User: What surface of the target does this binder cover?

Reply: It covers a mostly helical face of a Sulfurimonas protein annotated as a beta-lactamase, where aromatic and aliphatic side chains lie among lysines and other polar residues. The 75-residue minibinder meets it with its first and third helices. All structures and outcomes here are computed, and none is confirmed by experiment.

User: These are the sequences.

Target: MRKIIYILSIMLFTTAHAYNMEDFEFYTEACKRNDYVSCSHLAIIYEENIIVKQDMKKAFNLYSKACGGDYAFACHNVAVTYSKSNNQALKDIALKFYDKACDGGYTESCIHLGRLHRDSHTLNRDYKKAKEYFAKACEGNNRLGCKEERILEESGY

Starting binder: GFDIMEELHKIAELARKSVKEAKTPGEKEAAKQRIRELAAEIKEKVRNNPDIDDEEREAYLIIVSLAADAAISKL

Predicted structure:
């Protein structure tokens, strides 16, 4: 039992190879100094439940801080949190955070918005708007965005 | 306790109601102002709450501002 727990602890620590305890300490201090990229790394650490106990509220607060500093990835994660709500008004606000992330260069948000406008009945399907979001993704070197933009272009939008 | 998601919900609901109800440019501008006032009230709650630590306070003030801007942009 102790050896299994020890082995699992080592595997969790080493298989995370993106994050270890030194990373946690570094990102904690860097985030205090408004390194917004580091705030997002710290948020991920709190989500993963590997190095420290999971704290989704702290992760959200860290993403919120980083999004306020215009870090597009963090704005995407703020949008994801709102989109998971059972509250439709919060889901509608999520679209604005996805848009902020897309405009900031996080192309996965652009793809997400493009798909929503192409496919969703709740957004009154809008192929021209979908093409605009896919074009933004393509400008950011997202190959899927380029493909989806081309498909809509060839379809007459 | 203070619940940031509950407060953000208030902003979102006001925006949803405002989008549905405000038709004229004047009504839209009044709705934007109500959203700004609600955000200011929430921020004051955040600033005055002794149970919110400094890191939480900073994050909450930021996200309330961002949510208000997002809500206003819908109008």
């Amino acid at each position: 039992m102790r050896k299994i727990i020890y082995i699992l602890s080592i595997m969790l620590f080493t298989t995370a190879h993106a994050y270890n305890m030194e990373d946690f300490e570094f990102y904690t201090e860097a985030c205090k100094r408004n390194d917004y990229v580091s705030c997002s790394h710290l948020a991920i650490i709190y989500e993963e439940n590997i190095i420290v106990k999971q704290d989704m509220k702290k992760a959200f607060n860290l993403y919120s801080k980083a999004c306020g500093g215009d870090y597009a990835f963090a704005c995407h994660n703020v949008a994801v949190t709102y989109s998971k709500s059972n509250n439709q008004a919060l889901k509608d606000i999520a679209l604005k955070f996805y848009d902020k992330a897309c405009d900031g260069g996080y192309t996965e948000s652009c793809i997400h918005l493009g798909r929503l406008h192409r496919d969703s009945h709740t957004l009154n399907r809008d192929y021209k708007k979908a093409k605009e979001y896919f074009a933004k993704a393509c400008e950011g070197n997202n190959r899927l965005g380029c493909k989806e933009e081309r498909i809509l272009e060839e379809s007459g939008y | 306790g203070f619940d940031i998601m509950e407060e953000l919900h208030k902003i979102a609901e006001l925006a949803r109601k405002s989008v549905k109800e405000a038709k004229t440019p004047g009504e839209k501008e009044a709705a934007k102002q109500r959203i700004r006032e609600l955000a200011a009230e929430i921020k004051e709650k955040v600033r005055n709450n002794p149970d919110i630590d400094d890191e939480e306070r900073e994050a909450y003030l930021i996200i309330v501002s961002l949510a208000a801007d997002a809500a206003i942009s819908k109008l």

Each round edits the running best, initially this starting binder. Does the Ala59 to Ser variant bind the target less well?

Reply: Yes, it is predicted to bind less well. Ala59, in the binder's third helix, rests against target Asn61, and with serine the complex cannot be placed reliably. Serine is more polar and less helix-friendly than alanine, and either could matter.

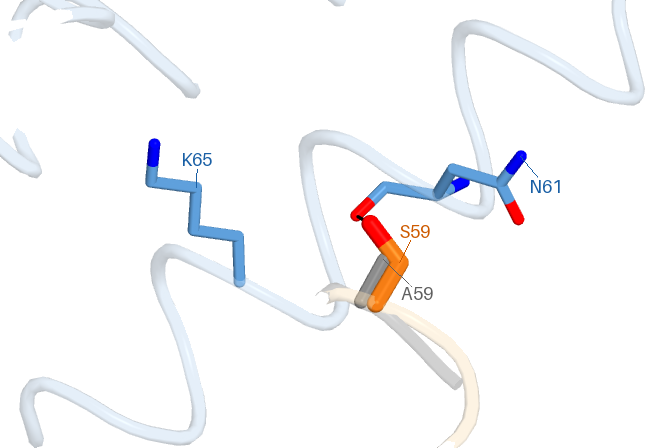
Ala59 to Ser near target Asn61 and Lys65, with the old side chain gray, the new one orange and target residues blue. Dashes in these pictures mark polar contacts in a single prediction; the discussion ignores those that don't recur across predictions.

User: If we make Ile62 to Leu, do we lose affinity?

Reply: Yes, predicted affinity falls. Ile62, also in the third helix, lies against target Lys65, while the leucine variant has no dependable pose. The two residues are equal in size and similarly hydrophobic, so the fit may depend on isoleucine's shape.

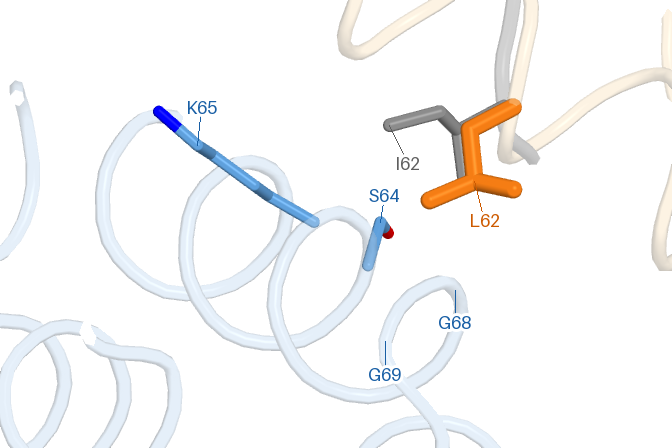
Ile62 to Leu, laid onto the earlier pose, near target Ser64, Lys65 and Gly68.

User: Identify the impact of Glu58 to Ile on binding strength.

Reply: Predicted binding strength drops sharply. Glu58, a turn earlier in that helix, lies along target Lys65 and forms a salt bridge with it. Isoleucine has no charge to pair with the lysine, which may be why the variant's placement becomes uncertain.

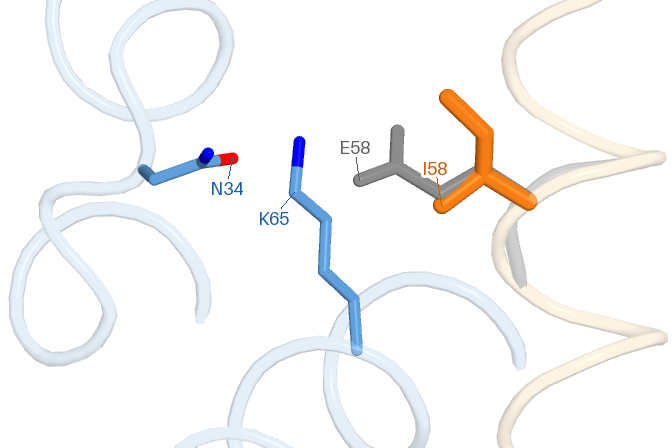
Glu58 to Ile, laid onto the earlier pose, near target Asn34 and Lys65.

User: Any binding penalty from Arg16 to Tyr?

Reply: None; it brings a large predicted bonus and becomes the running best. Arg16, in the binder's first helix, contacts only target Ala89, whereas tyrosine covers both Gln88 and Ala89. Its flat ring probably offers a broader, firmer surface than the flexible arginine. Binder Met5 loses its contact with target Tyr82 along the way.

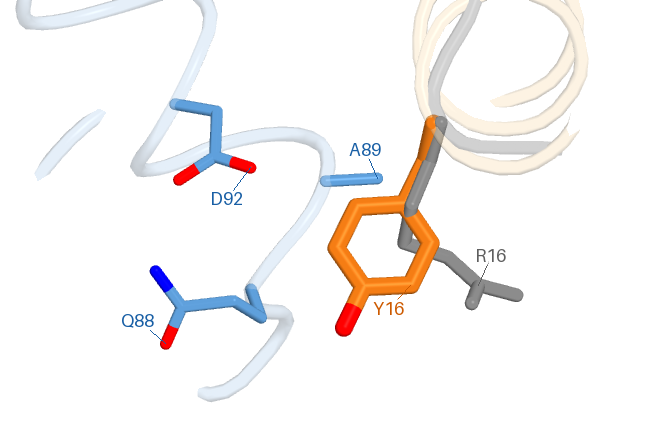
Arg16 to Tyr near target Gln88, Ala89 and Asp92.

User: With Tyr16 in place, could Ala59 to Ser give the binder a tighter hold?

Reply: No, the modelled hold is much looser. Serine keeps alanine's contact with target Asn61, so the contacts don't explain the loss. Since it fares poorly in both backgrounds, the position may simply prefer a small, nonpolar helix former.

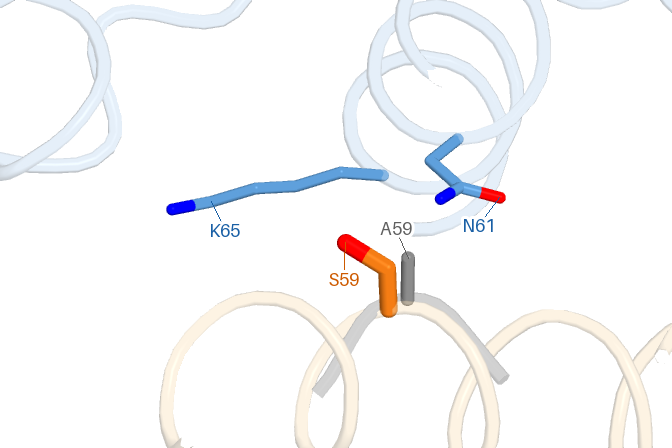
Ala59 to Ser in the Tyr16 design, near target Asn61 and Lys65.

User: Does the Lys74 to Tyr variant bind less well than the running best?

Reply: No, it is expected to bind about as well, so Lys74 stays. Near the end of the third helix, the lysine forms a salt bridge with target Asp92 and touches target Lys96. Tyrosine touches both and hydrogen-bonds to the backbone of Asp92. Binder Ala70 also gains contact with target Ile93, and binder Ser73 a hydrogen bond to target Lys96. These may offset the lost bridge, or the bridge may matter little.

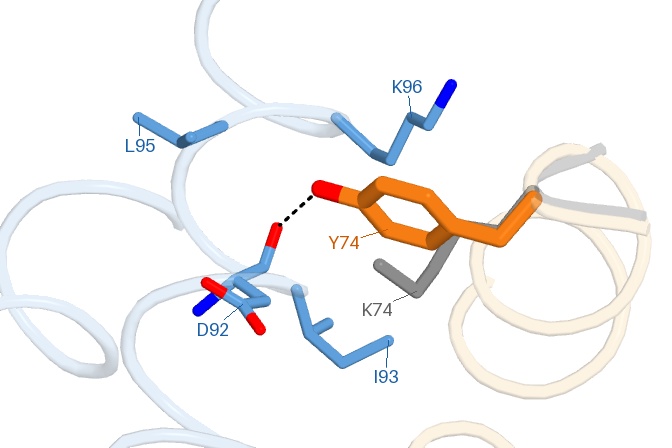
Lys74 to Tyr near target Asp92, Ile93 and Lys96.

User: If we make Glu13 to Trp, do we lose affinity?

Reply: Yes, computed affinity falls steeply. In the running best, first-helix Glu13 hydrogen-bonds to target Asn87 and lies against target Ala89. The tryptophan variant finds no convincing placement, perhaps because its bulky ring crowds this spot and cannot accept that hydrogen bond.

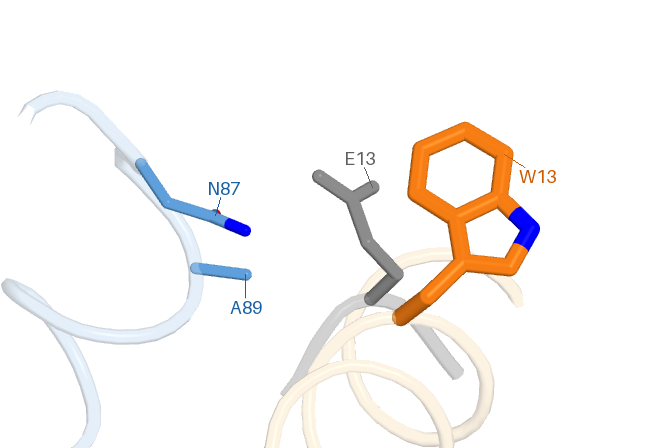
Glu13 to Trp near target Asn87 and Ala89.

User: What is the impact of Ile62 to Met on binding strength?

Reply: Predicted binding strength decreases greatly. Isoleucine's contact with target Lys65 gives way to an unresolved pose. Both leucine and methionine lack its branch next to the backbone, which suggests that this site wants a compact shape as well as hydrophobicity.

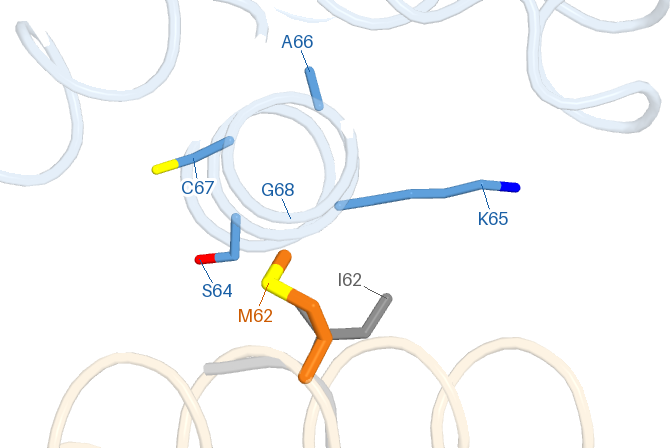
Ile62 to Met, laid onto the earlier pose, near target Ser64, Lys65 and Gly68.

User: Any binding penalty from Ile4 to Leu?

Reply: Yes, a predicted penalty. Ile4, early in the first helix, has no consistent target contact. Leucine reaches target Phe60 and makes a backbone hydrogen bond with target Asn61, but the binder shifts. Binder Phe2 and Met5 gain backbone hydrogen bonds with target Asn61 and Tyr82 respectively, and binder Asp3 meets target Lys57. Meanwhile binder Glu13 loses its bond to target Asn87, and binder Tyr16 leaves target Gln88 and Ala89. The new contacts apparently do not repay those losses.

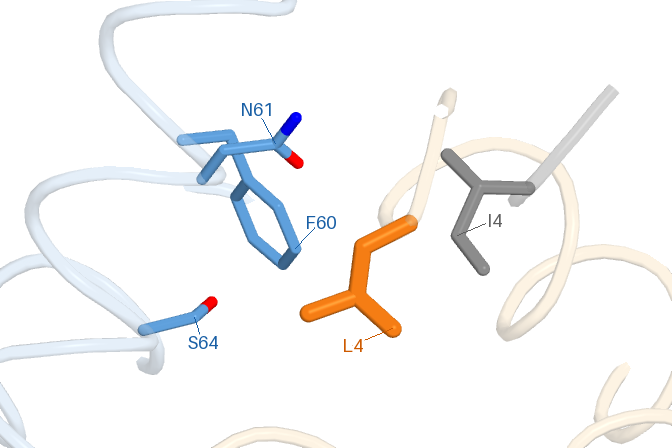
Ile4 to Leu near target Phe60, Asn61 and Ser64.

User: Could Glu58 to Gln give a tighter hold on the target?

Reply: No, the predicted hold is far looser, with no trustworthy pose. Glutamine nearly matches glutamate in shape but cannot form the salt bridge with target Lys65. Together with the isoleucine result, this points to the negative charge as what counts.

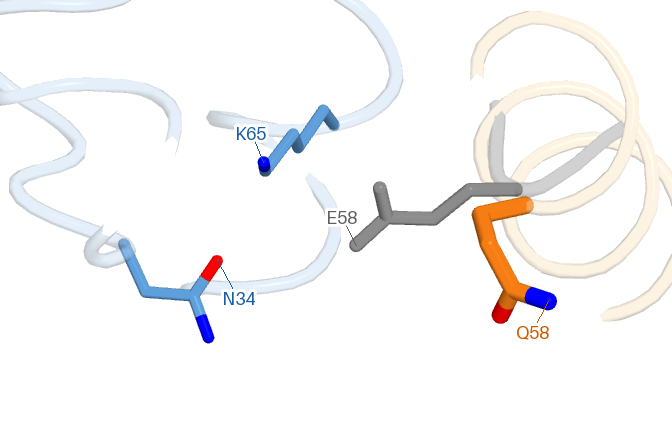
Glu58 to Gln, laid onto the earlier pose, near target Asn34 and Lys65.

User: Does the Ala71 to Lys variant bind less well than the running best?

Reply: Yes, far less well in the prediction. Ala71, in the third helix, only grazes target Ile93, and with lysine the binder has no settled position. A long, charged side chain may be hard to accommodate beside that hydrophobic residue.

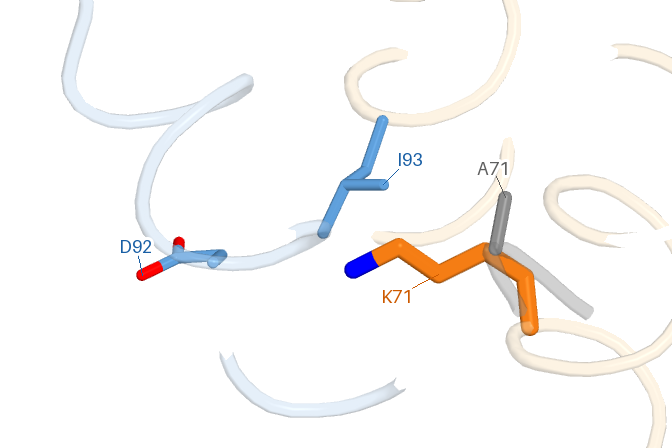
Ala71 to Lys near target Asp92 and Ile93.

User: Do we lose affinity with Leu66 to Asp?

Reply: Yes, predicted affinity falls a long way. Leu66, midway along the third helix, sits against target Cys67, Gly68 and Phe97, a largely nonpolar patch. The aspartate variant cannot be placed reliably. It probably gives up hydrophobic packing while forcing a charge into a spot that shields it from water.

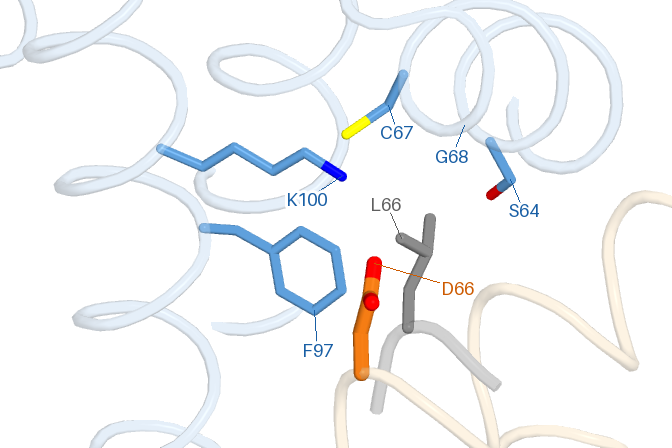
Leu66 to Asp near target Cys67, Gly68, Phe97 and Lys100.

User: Identify the impact of Tyr16 to Met.

Reply: Modelled binding strength decreases sharply. Tyrosine covers target Gln88 and Ala89, while methionine leaves the pose in doubt. Arginine and methionine are both long and flexible, and both trail tyrosine, so its rigid ring, possibly with its hydroxyl, seems to be what suits this surface.

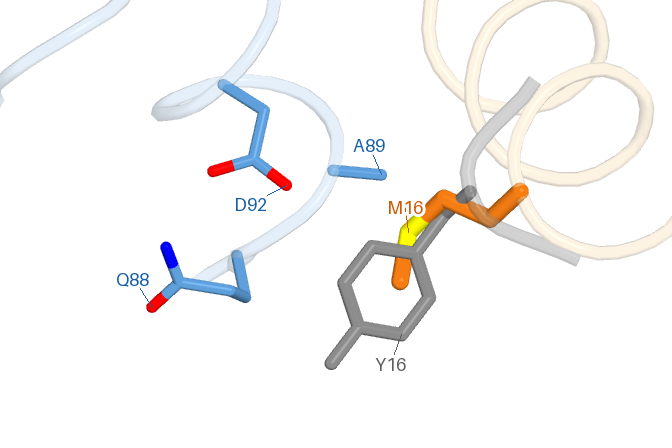
Tyr16 to Met near target Gln88, Ala89 and Asp92.

User: Is there a binding penalty from Ser73 to Tyr?

Reply: Yes, a heavy predicted penalty. Ser73, late in the third helix, just brushes target Lys96, and the tyrosine variant has no clear placement. The ring may be too large here, though so faint a contact explains little.

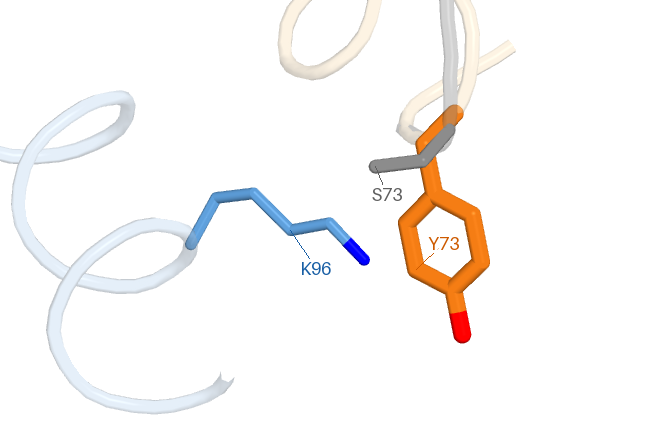
Ser73 to Tyr near target Lys96.

User: Could Glu56 to Ile tighten the hold?

Reply: No, the expected hold is much looser. Glu56, early in the third helix, has only a glancing contact with target Asn61, yet isoleucine leaves the pose undetermined. The contacts don't account for this, although losing a negative charge near a lysine-rich surface could contribute.

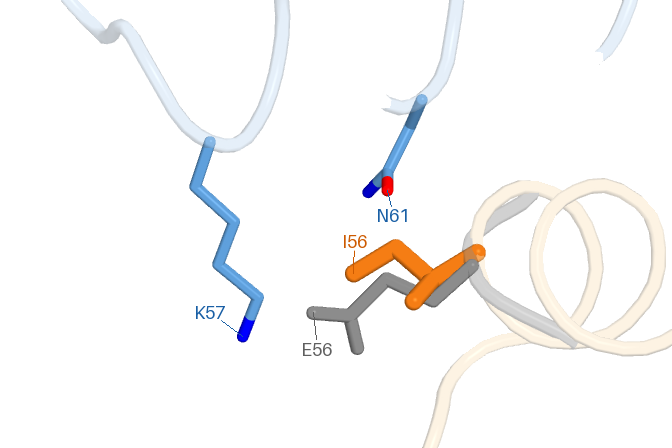
Glu56 to Ile, laid onto the earlier pose, near target Lys57 and Asn61.

User: Does the Tyr60 to Phe variant bind less well than the running best?

Reply: Yes, it is predicted to bind much less well. The binder's third-helix Tyr60 touches target Asn61. Phenylalanine keeps that contact and adds target Ser64, but the binder shifts. Binder Phe2, Asp3 and Ile4 engage target Asn61, Lys57 and Phe60 respectively, while binder Tyr16 leaves target Gln88 and Ala89, and binder Glu58 no longer lies along target Lys65. As with Ile4 to Leu, gains near the start of the chain seem a poor trade. Why removing the hydroxyl moves the binder is unclear.

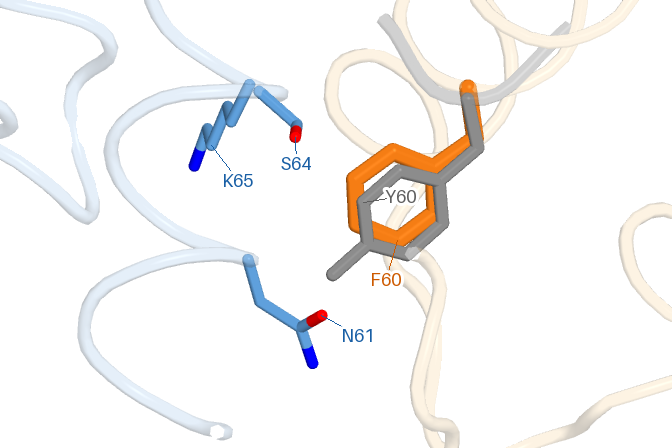
Tyr60 to Phe, with the old binder laid onto the new pose, near target Asn61, Ser64 and Lys65.

User: If we make His9 to Ala, do we lose affinity?

Reply: No, we gain predicted affinity, and this becomes the running best. His9, in the first helix, hydrogen-bonds to target Asn87 and touches both it and target Leu90. Alanine keeps only the Leu90 contact, and binder Lys74 loses its salt bridge with target Asp92. The contacts alone don't explain the gain, but alanine may stabilize the helix or sit more comfortably against the leucine.

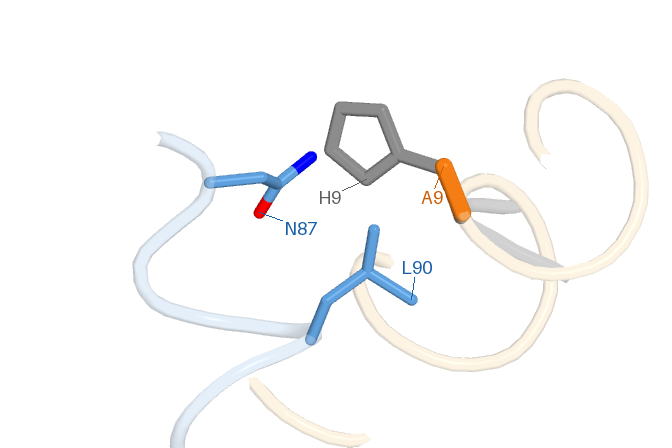
His9 to Ala near target Asn87 and Leu90.

User: Which design is best overall?

Reply: The one carrying Arg16 to Tyr and His9 to Ala. It is predicted to bind far better than the starting binder, and its interface is modelled with confidence.

Final binder: GFDIMEELAKIAELAYKSVKEAKTPGEKEAAKQRIRELAAEIKEKVRNNPDIDDEEREAYLIIVSLAADAAISKL

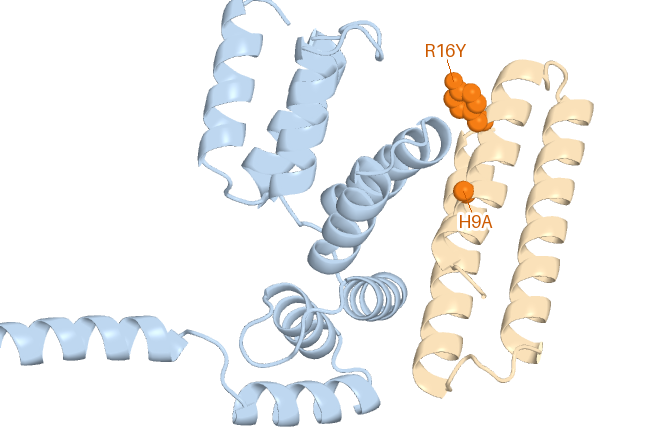
The final complex, with the target pale blue, the binder pale orange and the changed side chains, Ala9 and Tyr16, as orange spheres.

User: So what does this target want from a binder?

Reply: On the binder's first helix, the predictions favor tyrosine at position 16, over target Gln88, Ala89 and, in the final design, Asp92. They favor a small alanine at 9 against target Leu90, and glutamate at 13 for the hydrogen bond to target Asn87.

On the third helix, they favor a negative charge at 58 and isoleucine at 62, both against target Lys65. They also favor alanine at 59 by target Asn61, tyrosine at 60, and a hydrophobic leucine at 66 on the patch around target Phe97. Position 74 accepts lysine or tyrosine.

Other binder residues support the modelled interface but are untested. Met5, Leu8 and Ile63 meet target Phe60, Ala12 meets target Ala89 and Leu90, Ala70 meets target Lys96, and Glu55 pairs with target Lys58.

The predictions argue against removing the charge at binder position 58, adding one at 66, putting isoleucine at 56, or placing larger side chains at 13, 71 and 73. They also disfavor edits, however conservative, that add contacts near the start of the chain while drawing binder Tyr16 off the target.